User: The target is the bacterial chaperone NapD.

Target sequence: MDISGLIIDTQEGAMDRVAAAVAALDGVEILRTVEPSRLLALVEADGIDPSMQLTEQIWAIPGVAAINLTCHYHDVEGDDDRRAGGAASLVDRIAPGRR

Starting nanobody: QVQLQESGGGLVQPGGSLRLSCAASGSIFSIYIMGWYRQAPGKQRELVAAITSSGLTNYADSVKGRFTISRDNAKNTVYLQMNSLKPEDTAVYYCTAWTWRTLRFYWGQGTQVTVSS

Predicted starting complex, target first:
């Protein structure tokens, strides 16, 4: 299980279009938008390679101008307990109150 | 750590073409998302084009249809083919590399492109 917090910067005027495309990706959740052109998103995937593939899909979205990683949590076992402790804790650090 | 060296910039007339190259060294090139940003005097730096490790591309609206980004993983090189150049394309062009594994943007020193009659 990999969980990554991303800051996604968009081109001028592209935030709604990029937000819609990001929200459509399996394993990606928009946690908040920051005007005028920034999204905070959470990428959750089963392993390092799927996480990288999702991030590359985001890079290919028309209107994306930059991606920066704010945090990364990696759990090699995929235990269900990680969701109660690790993933919930990460979401609270990135977007307090997002639960 | 990756090091990036741009080449191919210069002076060109409107309507002309240039091909920028960026040679990467120091790390495994094939895992990087490669890109080109540009900064004109008095303007903020903007994305021109990006190409993922798998070959997916993203272009700024202002260059779509005129510019083509490509990569050659065997030569550790990314290219920007710039056709139908306009005066507003005048800028310093920076090669960039990004990978999920290092969490860092790497930047070249930049190469000047000037489109003027």
């Amino acid at each position: 299980m990999d969980i990554s917090g991303l800051i996604i910067d968009t081109q001028e005027g592209a935030m709604d279009r990029v937000a819609a495309a990001v929200a459509a990706l399996d394993g990606v959740e928009i946690l908040r938008t920051v005007e005028p052109s920034r999204l905070l998103a959470l990428v959750e995937a089963d392993g390092i390679d799927p996480s990288m593939q999702l991030t590359e899909q985001i890079w290919a979205i028309p209107g994306v101008a930059a991606i920066n990683l704010t945090c990364h949590y990696h759990d090699v076992e995929g235990d269900d307990d990680r969701r109660a402790g690790g993933a919930a804790s990460l979401v609270d650090r990135i977007a307090p109150g997002r639960r | 750590q990756v090091q990036l060296q741009e080449s191919g910039g210069g002076l060109v007339q409107p309507g002309g073409s240039l091909r920028l190259s960026c040679a990467a060294s120091g790390s495994i090139f094939s895992i990087y998302i490669m890109g080109w940003y540009r900064q004109a005097p008095g303007k903020q730096r903007e994305l021109v084009a990006a190409i993922t490790s798998s070959g997916l591309t993203n272009y700024a609206d202002s260059v779509k249809g005129r510019f083509t980004i490509s990569r050659d993983n065997a030569k550790n090189t990314v290219y920007l083919q710039m056709n139908s150049l306009k005066p507003e394309d005048t800028a310093v062009y920076y090669c960039t590399a990004w990978t999920w594994r290092t969490l860092r943007f790497y930047w070249g020193q930049g190469t000047q492109v000037t489109v003027s009659s």

Model: Every structure and binding effect described here is a computational prediction, not a measurement.

User: Numbering each chain sequentially, what does the nanobody edit I33Y do?

Model: It is expected to hurt badly. I33, in CDR1, rests against the target's E56 and W59, whereas the tyrosine variant has no reliable pose. The space beside these helix residues is probably too tight for an aromatic ring. The starting design remains the incumbent.

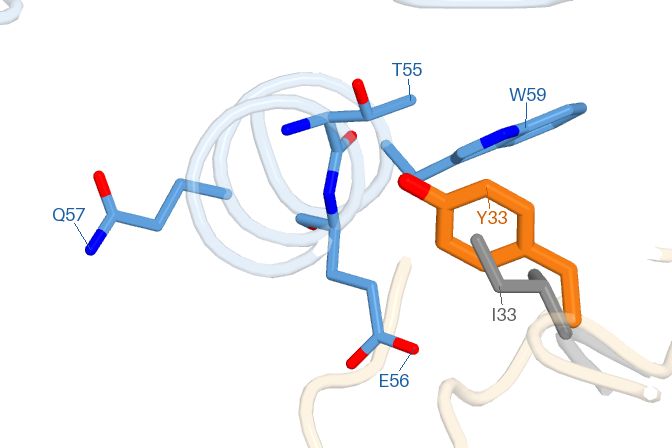
I33Y is overlaid on the earlier pose, with the old side chain gray, the new one orange, and target T55, E56, Q57 and W59 blue. Dashes in these pictures mark polar contacts in a single prediction; a bond that most other predictions lack is treated as absent in the text.

User: What about L56Y, in CDR2?

Model: Computed binding goes down sharply, so leucine stays. The binder's L56 lies against the target's A60, and with tyrosine the complex cannot be placed with confidence. A flexible aliphatic side chain may fit this surface better than a long, rigid ring.

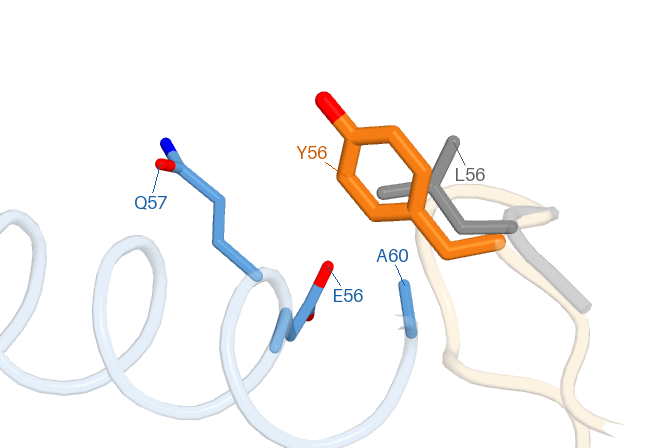
L56Y is shown with target E56, Q57 and A60.

User: And W100Y with R101I, in CDR3?

Model: The pair ranks far lower and is dropped. The binder's W100 covers the target's I48, S51, M52 and H72, while its neighbor R101 has no lasting contact. The variant has no dependable pose, and the blame cannot be assigned to either edit alone.

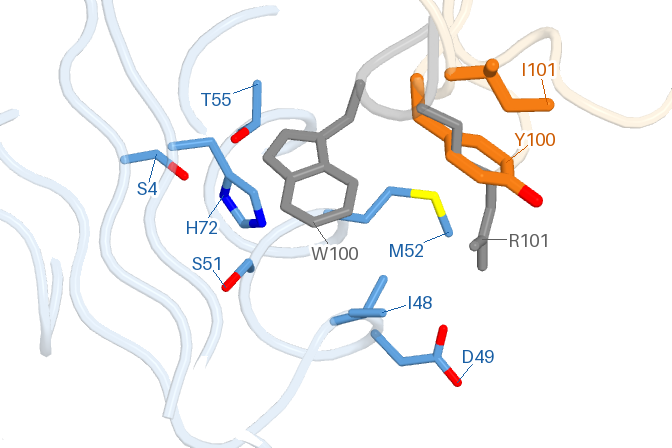
W100Y and R101I are overlaid on the earlier pose near target I48, S51, M52 and H72.

User: How do S54T and F105M fare?

Model: Computed binding is essentially unchanged, and the incumbent stays. In CDR2, threonine only grazes the target's E56, as serine does. In CDR3, methionine takes over phenylalanine's packing against the target's W59, which suggests that another sizeable hydrophobic side chain can do that job.

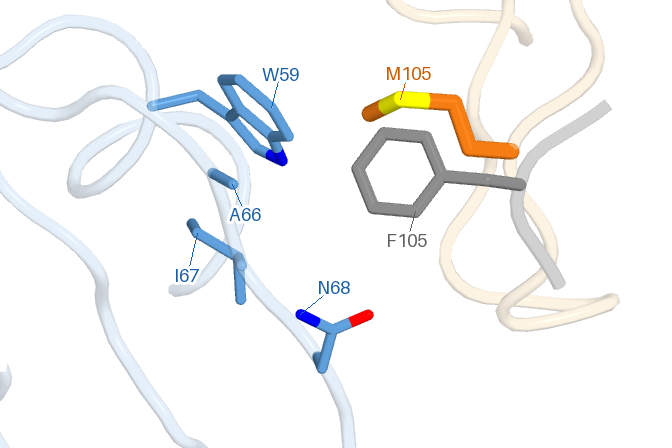
F105M is shown with target W59, A66, I67 and N68.

User: What happens with T52N and N58Y, both in CDR2?

Model: This variant is predicted to bind much more weakly, and is set aside. The binder's T52 packs against the target's E56. Its N58 hydrogen-bonds to the backbone of target W59, I61 and V64, where the helix gives way to a loop, and touches A60. No trustworthy pose remains. Tyrosine probably cannot reproduce the small amide's bonds, though T52N may contribute too.

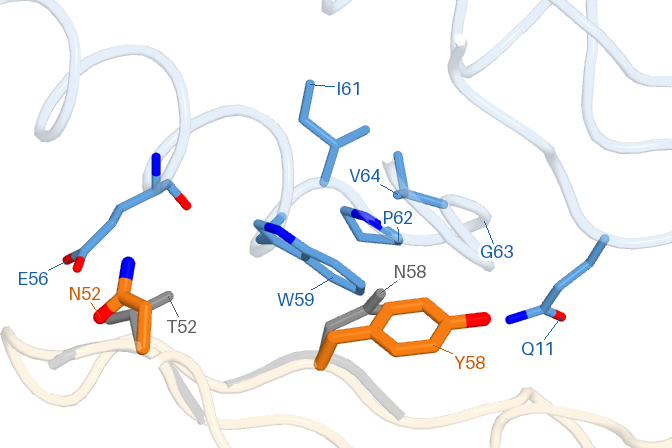
N58Y and T52N are overlaid on the earlier pose near target E56, W59, I61 and V64.

User: What do Y32L and I33V do in CDR1?

Model: They are expected to help, and both enter the incumbent. The binder's Y32 has no stable contact, but leucine there reaches the target's E56. The shorter V33 gives up E56 and keeps the target's W59. Elsewhere, binder L56 gains contact with target E56, and binder W100 leaves target H72. The aliphatic pair may sit more snugly along the helix, though their separate contributions are unknown.

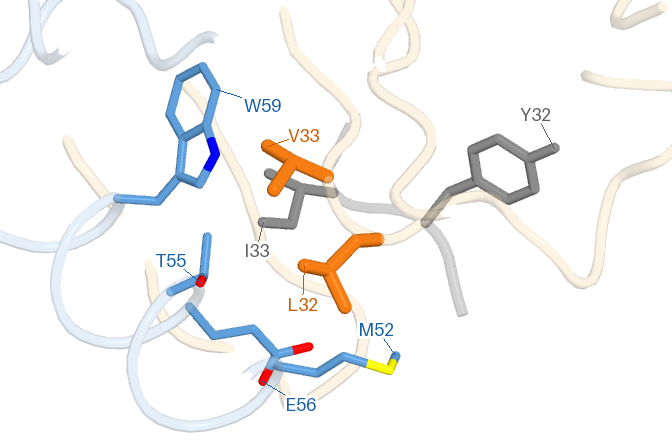
I33V and Y32L are shown with target M52, T55, E56 and W59.

User: How about W98F, in CDR3?

Model: It ranks lower, so tryptophan is retained. The binder's W98 packs against the target's T55, W59 and I67 and hydrogen-bonds to the I67 backbone. Phenylalanine only brushes these residues and has no side-chain donor, which plausibly explains the decline. Binder W100 picks up target L69, but the salt bridge from framework D61 to target R17 disappears.

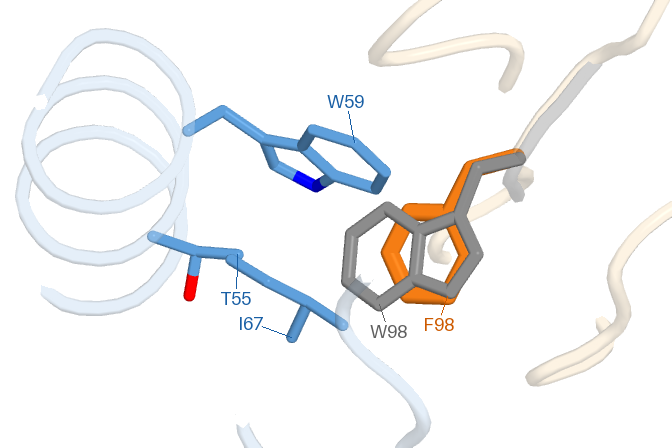
W98F is shown near target T55, W59 and I67, with the old binder overlaid on the new pose.

User: What about S53W with L56V?

Model: Together they are expected to hurt greatly, and neither is kept. The binder's S53 hydrogen-bonds to the target's E56, and its L56 lies across target E56, Q57 and A60. The variant's placement is uncertain. Tryptophan might crowd the helix, or valine might be too short to cover it.

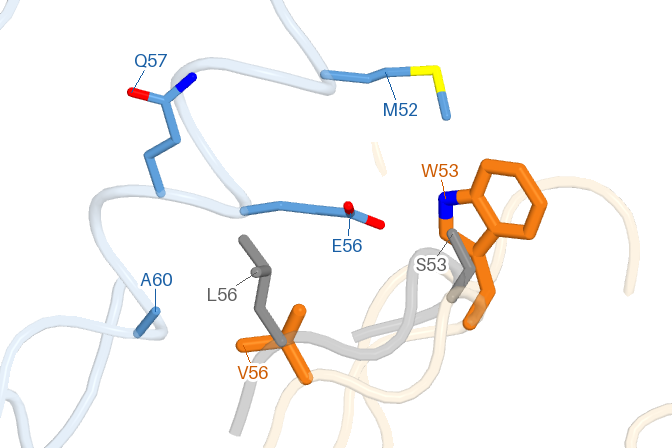
L56V and S53W are shown with target M52, E56, Q57 and A60.

User: And N58D with L103A?

Model: Computed binding falls steeply, leaving the incumbent in place, and no convincing pose emerges. Aspartate matches the shape of the binder's N58 but lacks its ability to donate hydrogen bonds to backbone carbonyls. In CDR3, alanine removes most of the side chain that L103 sets against the target's L69. Either loss could matter.

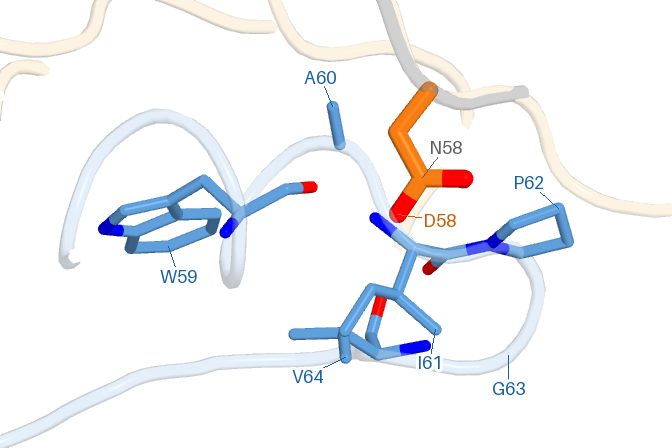
N58D is overlaid on the earlier pose beside the target stretch from W59 to V64.

User: What is the outcome for N58H and F105Y?

Model: The variant is expected to be a far weaker binder and is discarded. It has no reliable pose to inspect. Histidine can hydrogen-bond, but its ring may miss the target backbone groups that N58 reaches. Tyrosine also adds a hydroxyl where the binder's F105 meets the target's nonpolar W59 and A66.

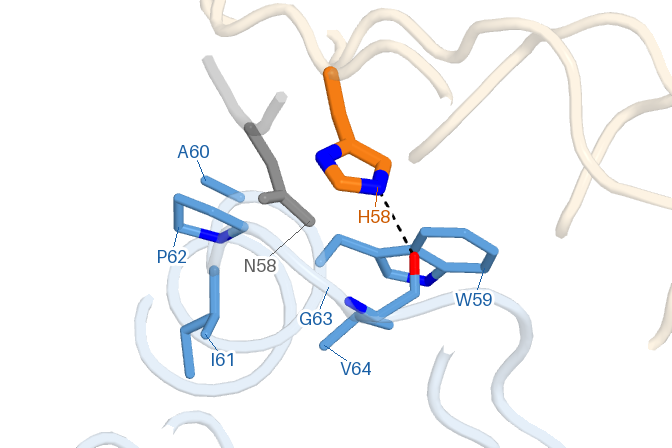
N58H is shown with target W59, A60, I61, P62, G63 and V64.

User: And N58L with F105S?

Model: These rank far lower and are not carried forward. The complex has no well-defined arrangement. Leucine's side chain cannot make the backbone bonds of the binder's N58, and serine offers little to replace phenylalanine against the target's W59 and A66. This round cannot separate the effects.

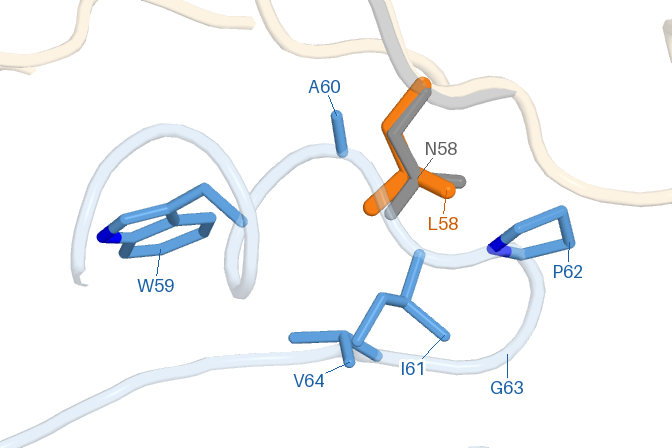
N58L is overlaid on the earlier pose near target W59, I61 and V64.

User: What do S53R and W100Y do?

Model: This design is predicted to bind more tightly and becomes the incumbent. The binder's R53 only skims the target's M52 and E56, giving up serine's hydrogen bond, but binder T52 and the backbone of S54 now bond to E56. At binder position 100, tryptophan's packing on target S51, M52 and T55 becomes tyrosine's packing on M52 plus a hydrogen bond to S51.

The added polar contacts may explain the gain, though neither edit is isolated. Tyrosine is evidently acceptable here, so the third round's result may reflect R101I or the different surrounding sequence.

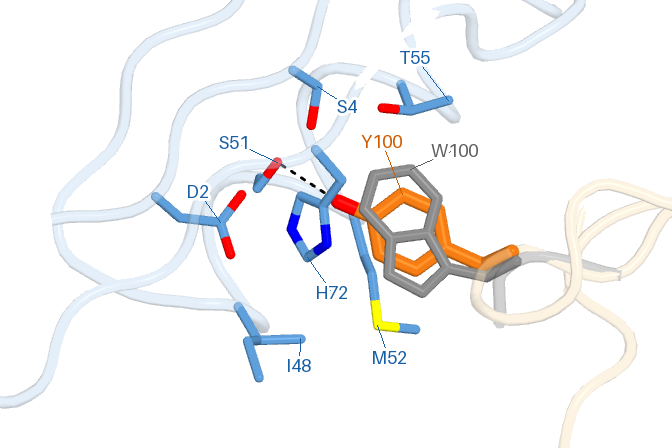
W100Y is shown with target residues including I48, S51, M52 and T55.

User: How do T52Y and L56F compare?

Model: They are expected to hurt severely, so the incumbent holds. The binder's T52 both touches and hydrogen-bonds to the target's E56, while its L56 covers target E56, Q57 and A60. With both rings present, the pose is unresolved. Crowding is a reasonable guess and would agree with L56Y.

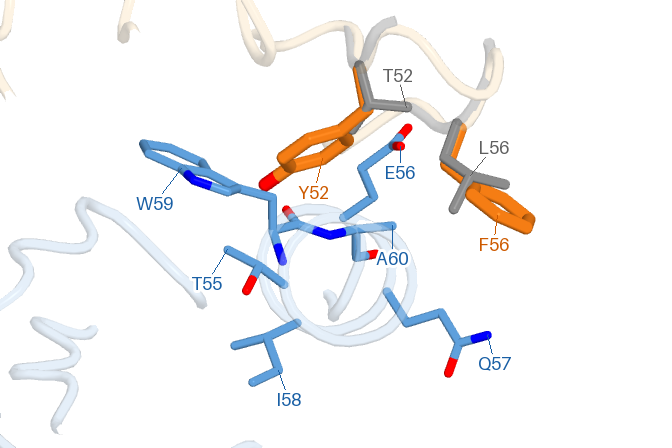
L56F and T52Y are overlaid on the earlier pose along the target stretch from T55 to A60.

User: What about L32R?

Model: Computed binding goes down, and leucine stays. The binder's L32 lies against the target's M52, T55 and E56. Arginine keeps M52 and E56 but loses T55, and forms no salt bridge despite the nearby glutamate. The hydrogen bonds from binder T52 and S54 to E56 also vanish, so arginine may disturb that network.

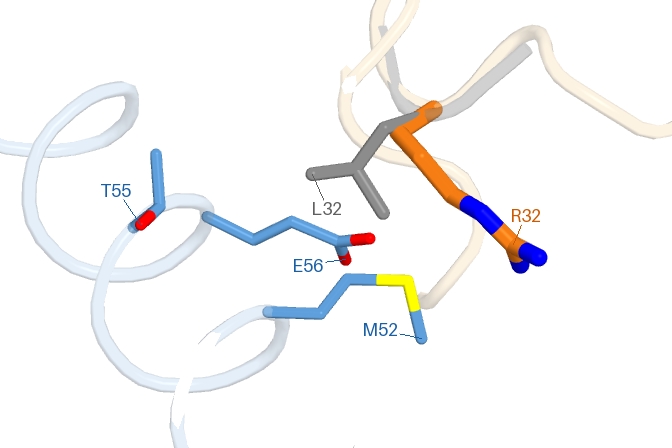
L32R is shown with target M52, T55 and E56.

User: And W98Q?

Model: It is expected to be a much stronger binder, and takes over as the incumbent. Glutamine gives up tryptophan's packing on the target's T55, W59 and I67, but preserves the hydrogen bond to the I67 backbone and adds one to W59. Binder L47 and A50 now pack against W59, and binder Y100 switches its hydrogen bond from target S51 to D49.

Taken with W98F, this suggests that hydrogen bonding matters more here than aromatic bulk. The slimmer side chain may also let the target's W59 settle against the nanobody.

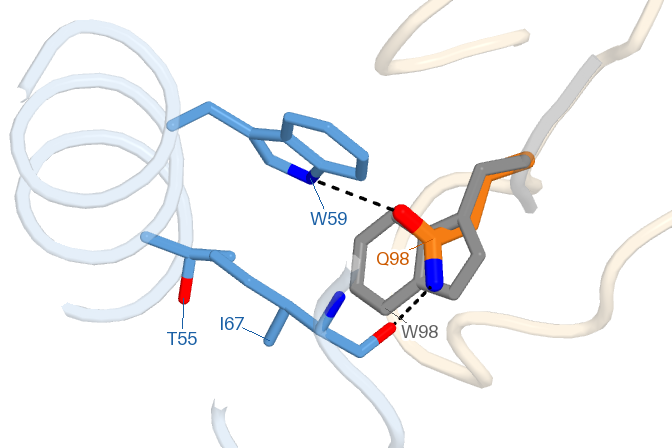
W98Q is shown with target T55, W59 and I67.

User: What does N58L do alone?

Model: It is predicted to bind far more weakly, so asparagine remains. Leucine is similar in size but cannot hydrogen-bond to the backbone of target W59, I61 and V64, and no credible pose is found. With no accompanying edit, this is the clearest evidence that the amide matters.

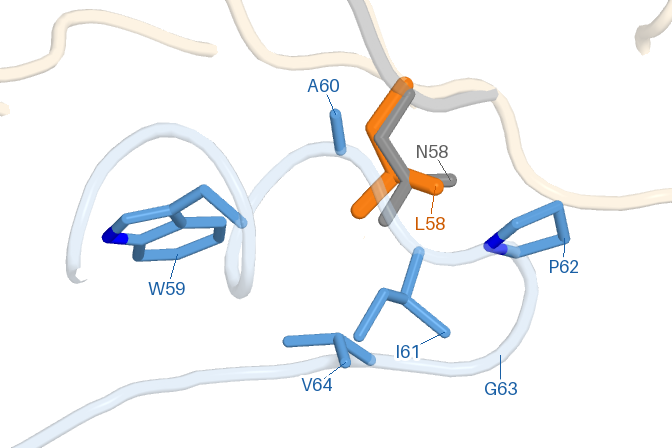
N58L is overlaid on the earlier pose beside the target stretch from W59 to V64.

User: What about S54I with N58R?

Model: The pair ranks much lower and is not adopted. The binder's I54 keeps its backbone bond to the target's E56 and packs against target Q53 and E56, but loses serine's side-chain bond. Binder R58 merely rests on target W59, without asparagine's backbone bonds.

The pose shifts, bringing binder T52 onto target W59 and binder R53 onto target M52 and E56. Meanwhile framework Y37 loses its bond to the backbone of target A65, and framework L47 leaves W59 and A65. The new packing apparently cannot replace those anchors.

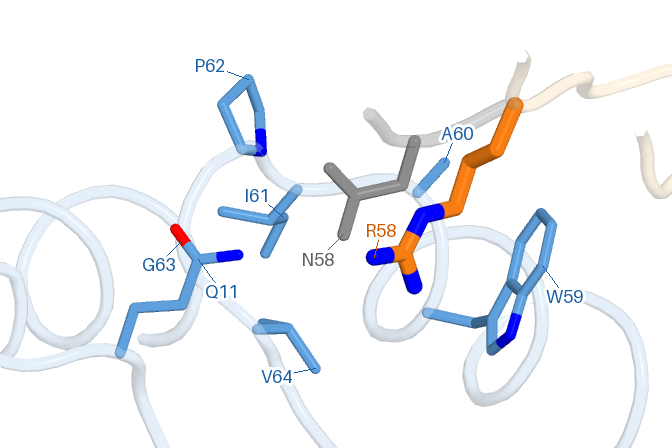
N58R is shown with target Q11 and the stretch from W59 to V64.

User: Which design is best overall, and what does this target want?

Model: The design carrying Y32L, I33V, S53R, W98Q and W100Y ranks highest, far above the start, and its modelled interface is confident.

Final nanobody: QVQLQESGGGLVQPGGSLRLSCAASGSIFSILVMGWYRQAPGKQRELVAAITRSGLTNYADSVKGRFTISRDNAKNTVYLQMNSLKPEDTAVYYCTAQTYRTLRFYWGQGTQVTVSS

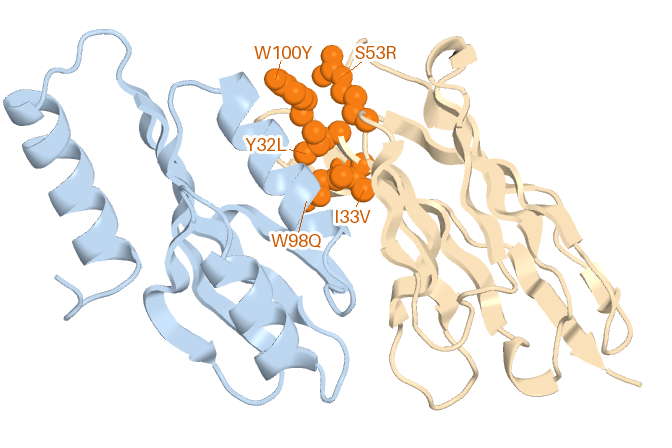
The final complex has the target in pale blue, the binder in pale orange and the changed side chains as orange spheres.

The predictions favor a binder that pairs hydrogen bonds to NapD's exposed backbone with close packing along its helix. Binder N58 bonds to the backbone of target W59, I61 and V64, and every variant replacing it ranks far lower. Binder Q98 bonds to target W59 and the I67 backbone, while binder Y37 holds the backbone of target A65.

Around the target's W59, the predictions favor nonpolar side chains: the binder's V33, L47, A50 and F105, with methionine apparently tolerated at 105. The target's E56 suits the small hydroxyl residues T52 and S54, flanked by the binder's L32 and L56. Farther along, binder Y100 packs on target I48 and M52 and bonds to D49, while binder L103 covers target M52, T55 and L69.

The predictions argue against replacing the binder's N58, placing tyrosine at its positions 33 or 56, using arginine at 32, or putting a side chain that cannot hydrogen-bond at 98.